This site on a collagen-like protein from Clostridium posed a problem of mixed chemistry. Its strands and loops set alanines, prolines and tyrosines among charged and polar side chains, so a binder had to cover small nonpolar patches without stranding groups that need water or a hydrogen-bond partner. The structures and binding effects described here were all computed, not measured.

Target sequence: MSFDNYCHHHHDHKPNKCFIPPKIQIPRQSGPMGPKGPKGDKGDPGIPGIPGGLLGFADFYNTTEQKLDHNKPIAFANKGISGGKPIVPNAAYTIFTLQKNAKYLVLFQISANGNTSIGLALNGTLIPSSVVTDTGNTDTIGFSIIETTATNYTLSVINNNNSNLNVKDEPSHLIFLQLA

Starting binder, a nanobody: QVQLQESGGGLVQAGGSLRLSCAASGNLSSIFPMGWYRQAPGKERELVASILKNGDALYADSVKGRFTISRDNAKNTVYLQMNSLKPEDTAVYYCAAYDLARLGYTSDNDDDANYWGQGTQVTVSS

Residues are numbered sequentially along each chain, not by an antibody scheme. At the start, the binder's CDR2 loop lay over the target's Ala77, Pro89 and Tyr93, while CDR3 reached the stretch from Thr64 to Pro73 and the loop from Asn90 to Ala92.

## Step 1: Binder position 105

Per the model, lysine in place of Tyr105 in CDR3 probably enhanced recognition of the target. The tyrosine had rested against the target's Lys67, whereas the lysine lay against Asp69. The pose shifted, and the binder's Leu52 also reached the target's Asn78. A positive side chain beside a carboxylate plausibly explained the gain, and this variant became the running best.

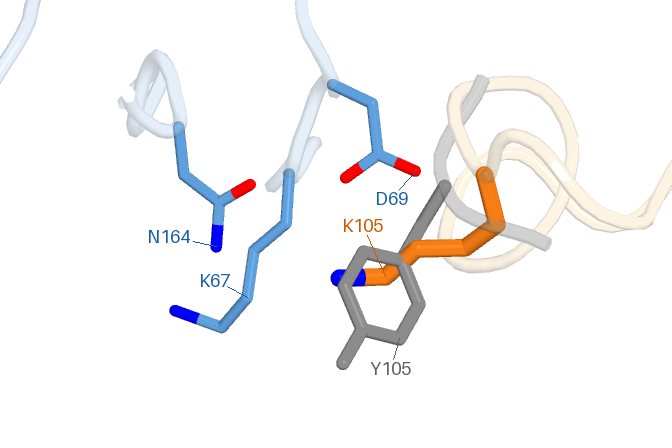
Lysine (orange) in place of Tyr105 (gray), with the target's Lys67, Asp69 and Asn164 in blue. In every panel, a dashed line is a polar contact in that particular model; the description keeps to bonds found in a majority of the models.

## Step 2: Binder position 52

Threonine in place of Leu52 in CDR2 left predicted binding about flat against the running best. Leucine had touched the target's Ala77, Asn78 and Tyr93; the shorter threonine kept only Tyr93, while the binder's Leu103 picked up the target's Thr94. Leucine's extra reach seemed dispensable, but the mutation was not kept.

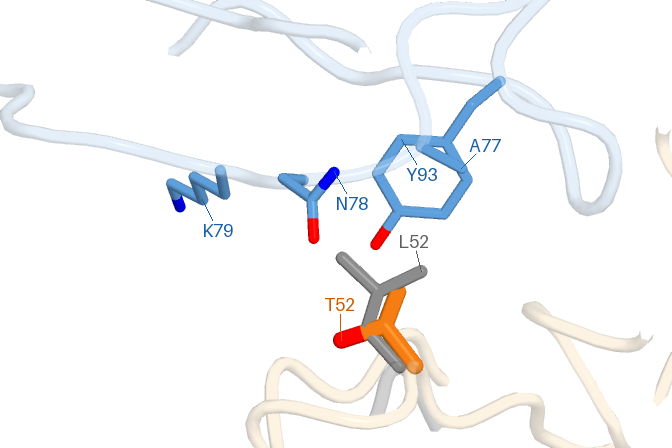
Threonine in place of Leu52, with the target's Ala77, Asn78, Lys79 and Tyr93.

## Step 3: Binder position 30

With arginine in place of Ser30 in CDR1, the variant was predicted to bind less strongly than the running best. Serine had only grazed the target's Thr64, and arginine found no stable partner. So small a change in contacts did not explain the decline. Serine stayed.

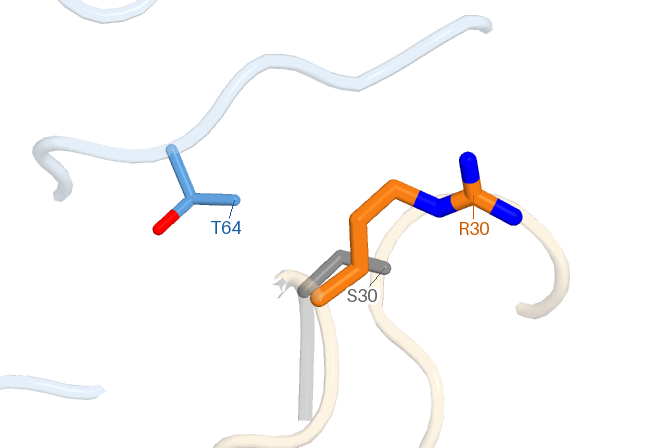
Arginine in place of Ser30, with the target's Thr64.

## Step 4: Binder position 32

Once glycine was in place of Phe32 in CDR1, computed affinity was higher. The ring had lain against the target's Thr64 and Ala77, and glycine made no lasting contact, but the binder's neighbouring Pro33 now met the target's Tyr93. Removing bulk may have let the loop settle more favorably: a residue can touch the target without helping. This became the running best.

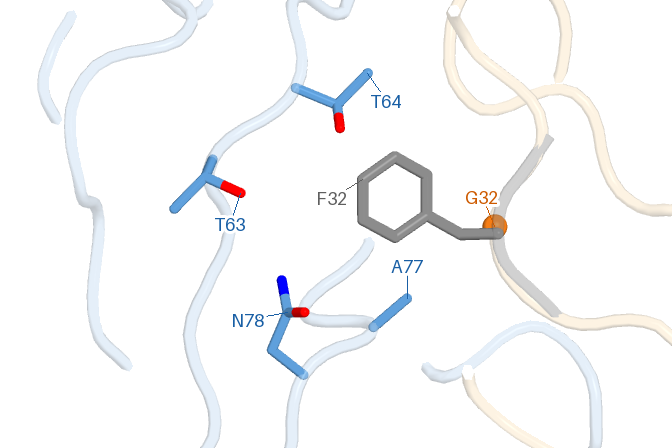
Glycine in place of Phe32, with the target's Thr63, Thr64, Ala77 and Asn78.

## Step 5: Binder position 111

For the variant with glutamine in place of Asp111 in CDR3, predicted affinity stayed about level. A hydrogen bond to the target's Asn90 gave way to packing against its Ile95, and the binder's Lys105 stopped resting on the target's Asp69. The gains and losses may have offset each other. The running best was unchanged.

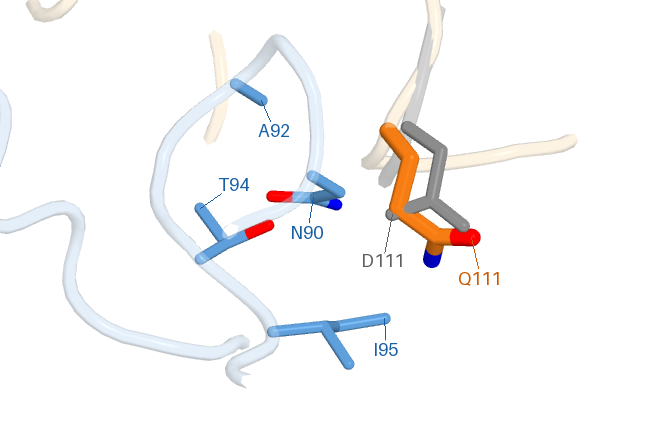
Glutamine in place of Asp111, with the target's Asn90, Ala92, Thr94 and Ile95.

## Step 6: Binder positions 106 and 108

With isoleucine in place of Thr106 and tyrosine in place of Asp108, both in CDR3, the modelled binder engaged the target far less strongly. Both original residues had merely brushed the target's Lys72. Ile106 now made a backbone hydrogen bond to it, while Tyr108 spread over the target's Pro73, Ile95, Gly124 and Ser156, hydrogen-bonding to the serine. The binder's Leu103 also gained the target's Ala75.

However, the binder's Pro33 left the target's Tyr93, its Asp56 left Lys79, and its Gly104 lost a backbone hydrogen bond with Asp69. The new contacts apparently came at the expense of better ones. Neither mutation could be blamed alone, and both were dropped.

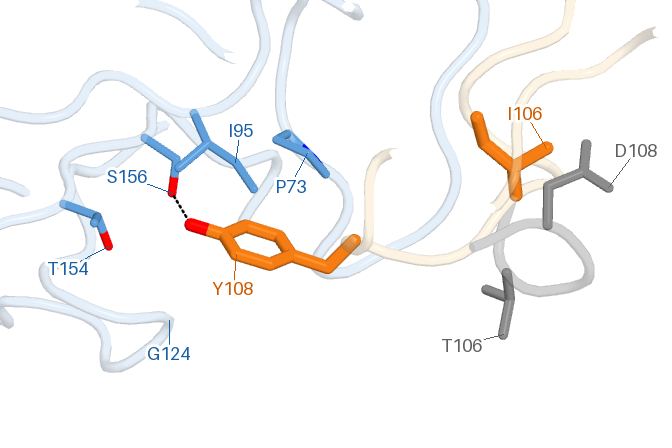
Isoleucine in place of Thr106 and tyrosine in place of Asp108, with the old binder laid onto the new pose and the target's Pro73, Ile95, Gly124 and Ser156.

## Step 7: Binder position 98

Per the model, glycine in place of Tyr98 in CDR3 probably impaired recognition severely. Tyrosine had covered the target's Ala91 and Ala92; with glycine, no reliable bound arrangement emerged, so new contacts could not be read. Deleting the whole side chain may have left a gap or loosened the loop. Tyrosine stayed.

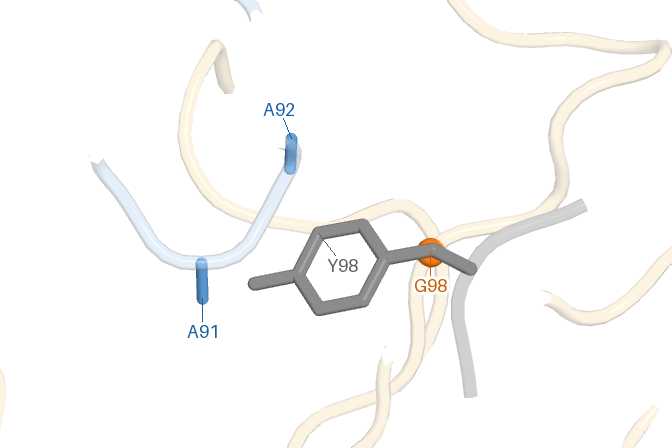
Glycine in place of Tyr98, with the target's Ala91 and Ala92.

## Step 8: Binder position 106

Histidine in place of Thr106 left computed binding roughly flat. Where threonine had skimmed the target's Lys72, histidine lay against Asp69 and hydrogen-bonded to it through its backbone. Meanwhile the binder's Asp111 lost its bond to the target's Asn90, perhaps cancelling any benefit. The mutation was not adopted.

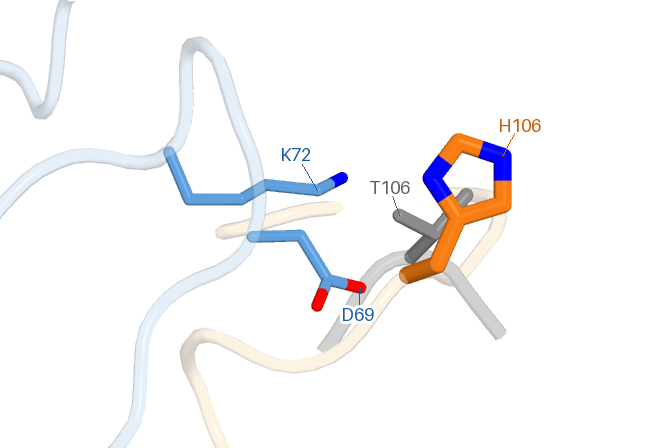
Histidine in place of Thr106, with the target's Asp69 and Lys72.

## Step 9: Binder positions 56 and 100

The variant with asparagine in place of Asp56 in CDR2 and phenylalanine in place of Leu100 in CDR3 was predicted to bind far less strongly than the running best. Aspartate had packed against the target's Lys79; asparagine only grazed Lys79 and Tyr93. Phenylalanine kept leucine's contacts with the target's Thr64 and Ala77 and added Ala75.

The pose moved: the binder's Pro33 traded the target's Ala77 and Tyr93 for Ala91, its Leu52 lost Asn78, and its Leu103 gained Leu68. Lost charge, added bulk or both could have been responsible. The pair was discarded.

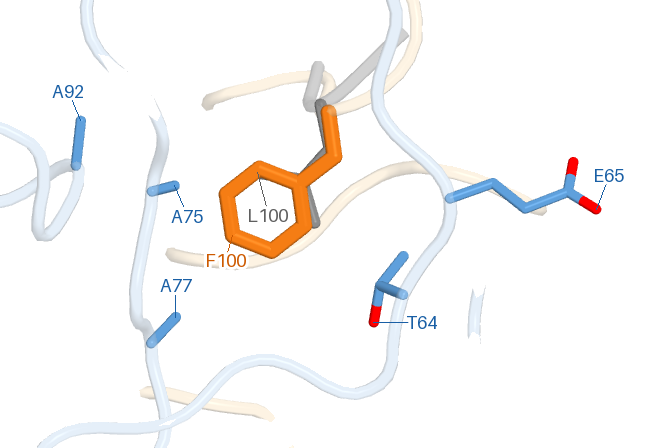
Phenylalanine in place of Leu100, with the old binder laid onto the new pose and the target's Thr64, Ala75 and Ala77.

## Step 10: Binder position 106

With asparagine in place of Thr106, expected affinity was essentially unchanged. Both side chains made only glancing contact with the target's Lys72. Together with the histidine result, this suggested a position tolerant of different polar residues. Threonine stayed.

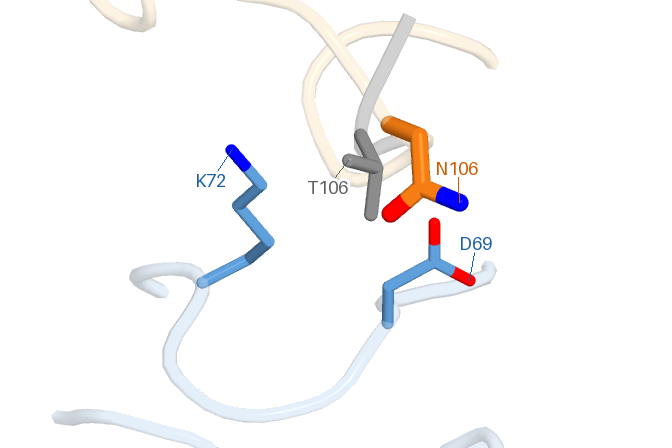
Asparagine in place of Thr106, with the target's Asp69 and Lys72.

## Step 11: Binder position 56

For the variant with glutamine in place of Asp56, predicted affinity fell. Glutamine still lay against the target's Lys79 and even added a hydrogen bond to its backbone. Like the earlier asparagine, though, it removed a negative charge beside a lysine, which may have mattered more than the extra bond. Aspartate was retained.

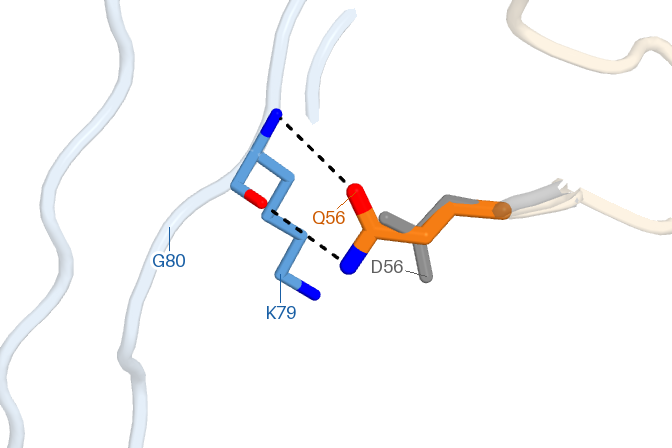
Glutamine in place of Asp56, with the old binder laid onto the new pose and the target's Lys79 and Gly80.

## Step 12: Binder position 104

The variant with tyrosine in place of Gly104 in CDR3 engaged the target far less strongly in the model. Glycine had formed a backbone-to-backbone hydrogen bond with the target's Asp69; tyrosine bonded to the backbone of Lys67 instead and leaned on Leu68. The binder's Pro33 gained the target's Ala92, but its Lys105 lost both packing and a salt bridge with Asp69. The ring probably pushed the loop out of register, and glycine stayed.

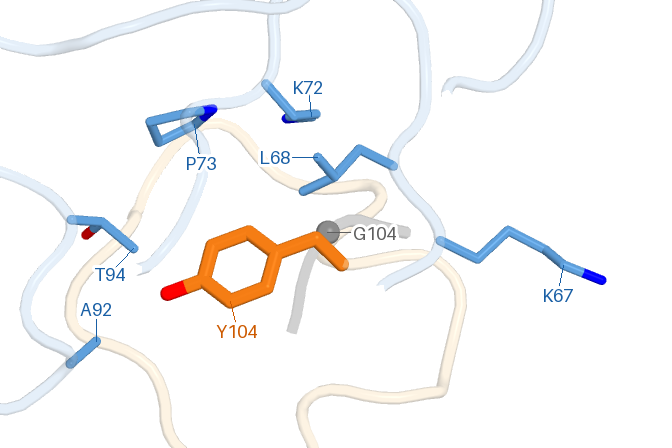
Tyrosine in place of Gly104, with the target's Lys67, Leu68, Lys72 and Pro73.

## Step 13: Binder positions 98 and 111

Per the model, asparagine in place of Tyr98 with serine in place of Asp111 probably left recognition intact. Asn98 gave up the ring's cover of the target's Ala91 and Ala92, only grazing the latter, and Ser111 lost the bond to the target's Asn90, making no steady contact.

Other binder residues may have compensated. Asp110 took over the bond to the target's Asn90, while losing a salt bridge with Lys72; Asn54 bonded to the target's Lys79 backbone; and Leu103 met its Thr94. A ring at position 98 thus seemed dispensable in this combination, which was not kept.

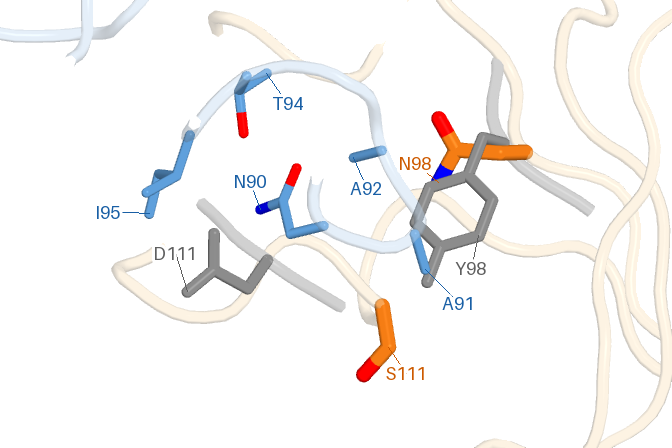
Asparagine in place of Tyr98 and serine in place of Asp111, with the target's Asn90, Ala91 and Ala92.

## Step 14: Binder positions 52 and 98

Threonine in place of Leu52 with phenylalanine in place of Tyr98 put predicted binding up against the running best. Phenylalanine covered the target's Ala91 and Ala92 as tyrosine had. Threonine kept the target's Ala77 and Tyr93 but released Asn78. The binder's Asn54 now packed against that asparagine and hydrogen-bonded to the target's Tyr61 and Lys79 backbone.

The smaller residue may have made room for Asn54, and a ring without a hydroxyl may have suited the alanines. Threonine alone had been neutral in step 2, but Phe32 was still present then, so the credit could not be divided. Both mutations entered the running best.

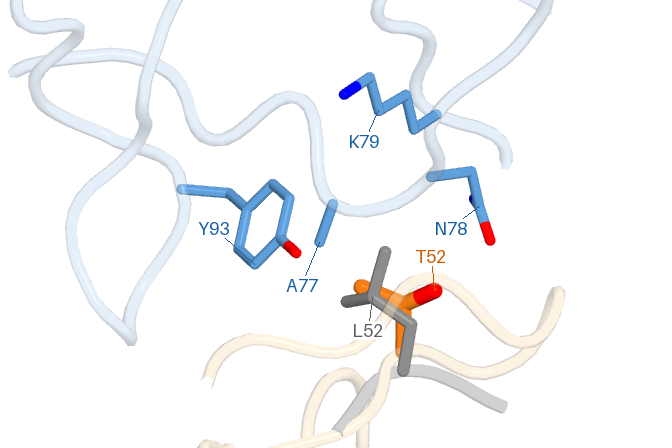
Threonine in place of Leu52, with the target's Ala77, Asn78, Lys79 and Tyr93.

## Step 15: Binder positions 52 and 58

With isoleucine in place of both Thr52 and Leu58 in CDR2, the variant was predicted to bind about as strongly as the running best. Ile58 preserved leucine's contacts with the target's Pro89 and Tyr93, while Ile52 added the target's Asn78 and Lys79 to Ala77 and Tyr93. The binder's Asp56 gained a salt bridge with Lys79, but its Asn54 lost the target's Tyr61 and Asn78, and its Pro33 exchanged Tyr93 for Ala92. The trade appeared even, and neither mutation was kept.

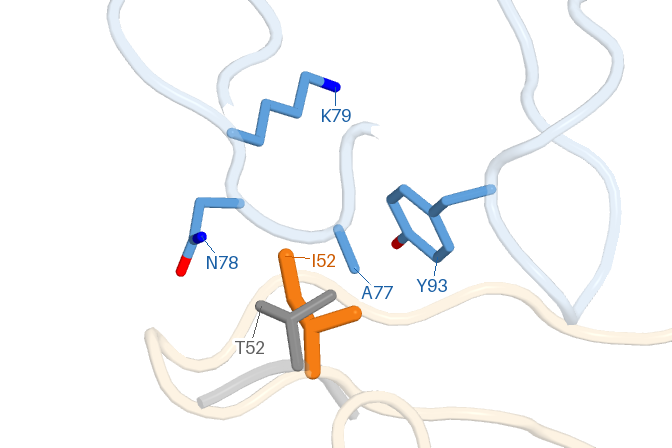
Isoleucine in place of Thr52, with the target's Ala77, Asn78, Lys79 and Tyr93.

## What the target favored

The best design overall came from step 14 and carried Gly32, Thr52, Phe98 and Lys105. It was predicted to bind far better than the start, with a confidently modelled interface.

Final sequence: QVQLQESGGGLVQAGGSLRLSCAASGNLSSIGPMGWYRQAPGKERELVASITKNGDALYADSVKGRFTISRDNAKNTVYLQMNSLKPEDTAVYYCAAFDLARLGKTSDNDDDANYWGQGTQVTVSS

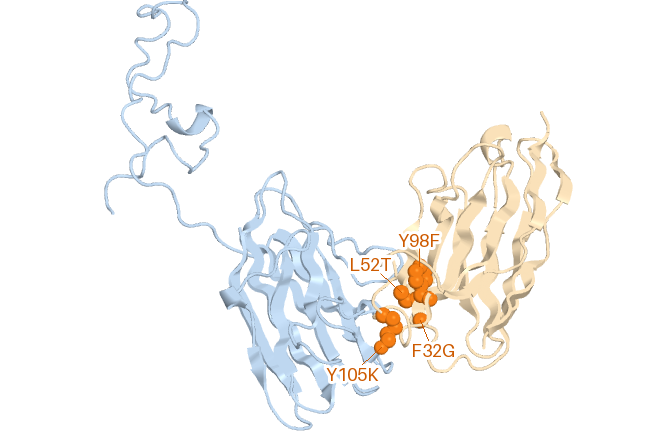
The final complex, with the target pale blue, the binder pale orange and side chains that differ from the start as orange spheres.

The predictions favored compact packing around the target's Ala77 and Tyr93, supplied by the binder's Pro33 and Thr52. Binder Leu58 covered the target's Pro89 and Tyr93, Leu100 its Thr64 and Ala77, and Phe98 its Ala91 and Ala92. Among polar contacts, they favored a positive Lys105 and a small Gly104 at the target's Asp69, an acidic Asp56 beside its Lys79, and room for Asn54 to reach its Tyr61, Asn78 and Lys79. Binder positions 106 and 111 tolerated other polar residues.

The changes to avoid, by these predictions, were bulky rings at binder positions 32 and 104, glycine at 98, arginine at 30 and neutral amides at 56. The pairings of Ile106 with Tyr108 and Asn56 with Phe100 were also disfavored. Added contacts were a poor guide whenever they displaced those already holding the loops in place.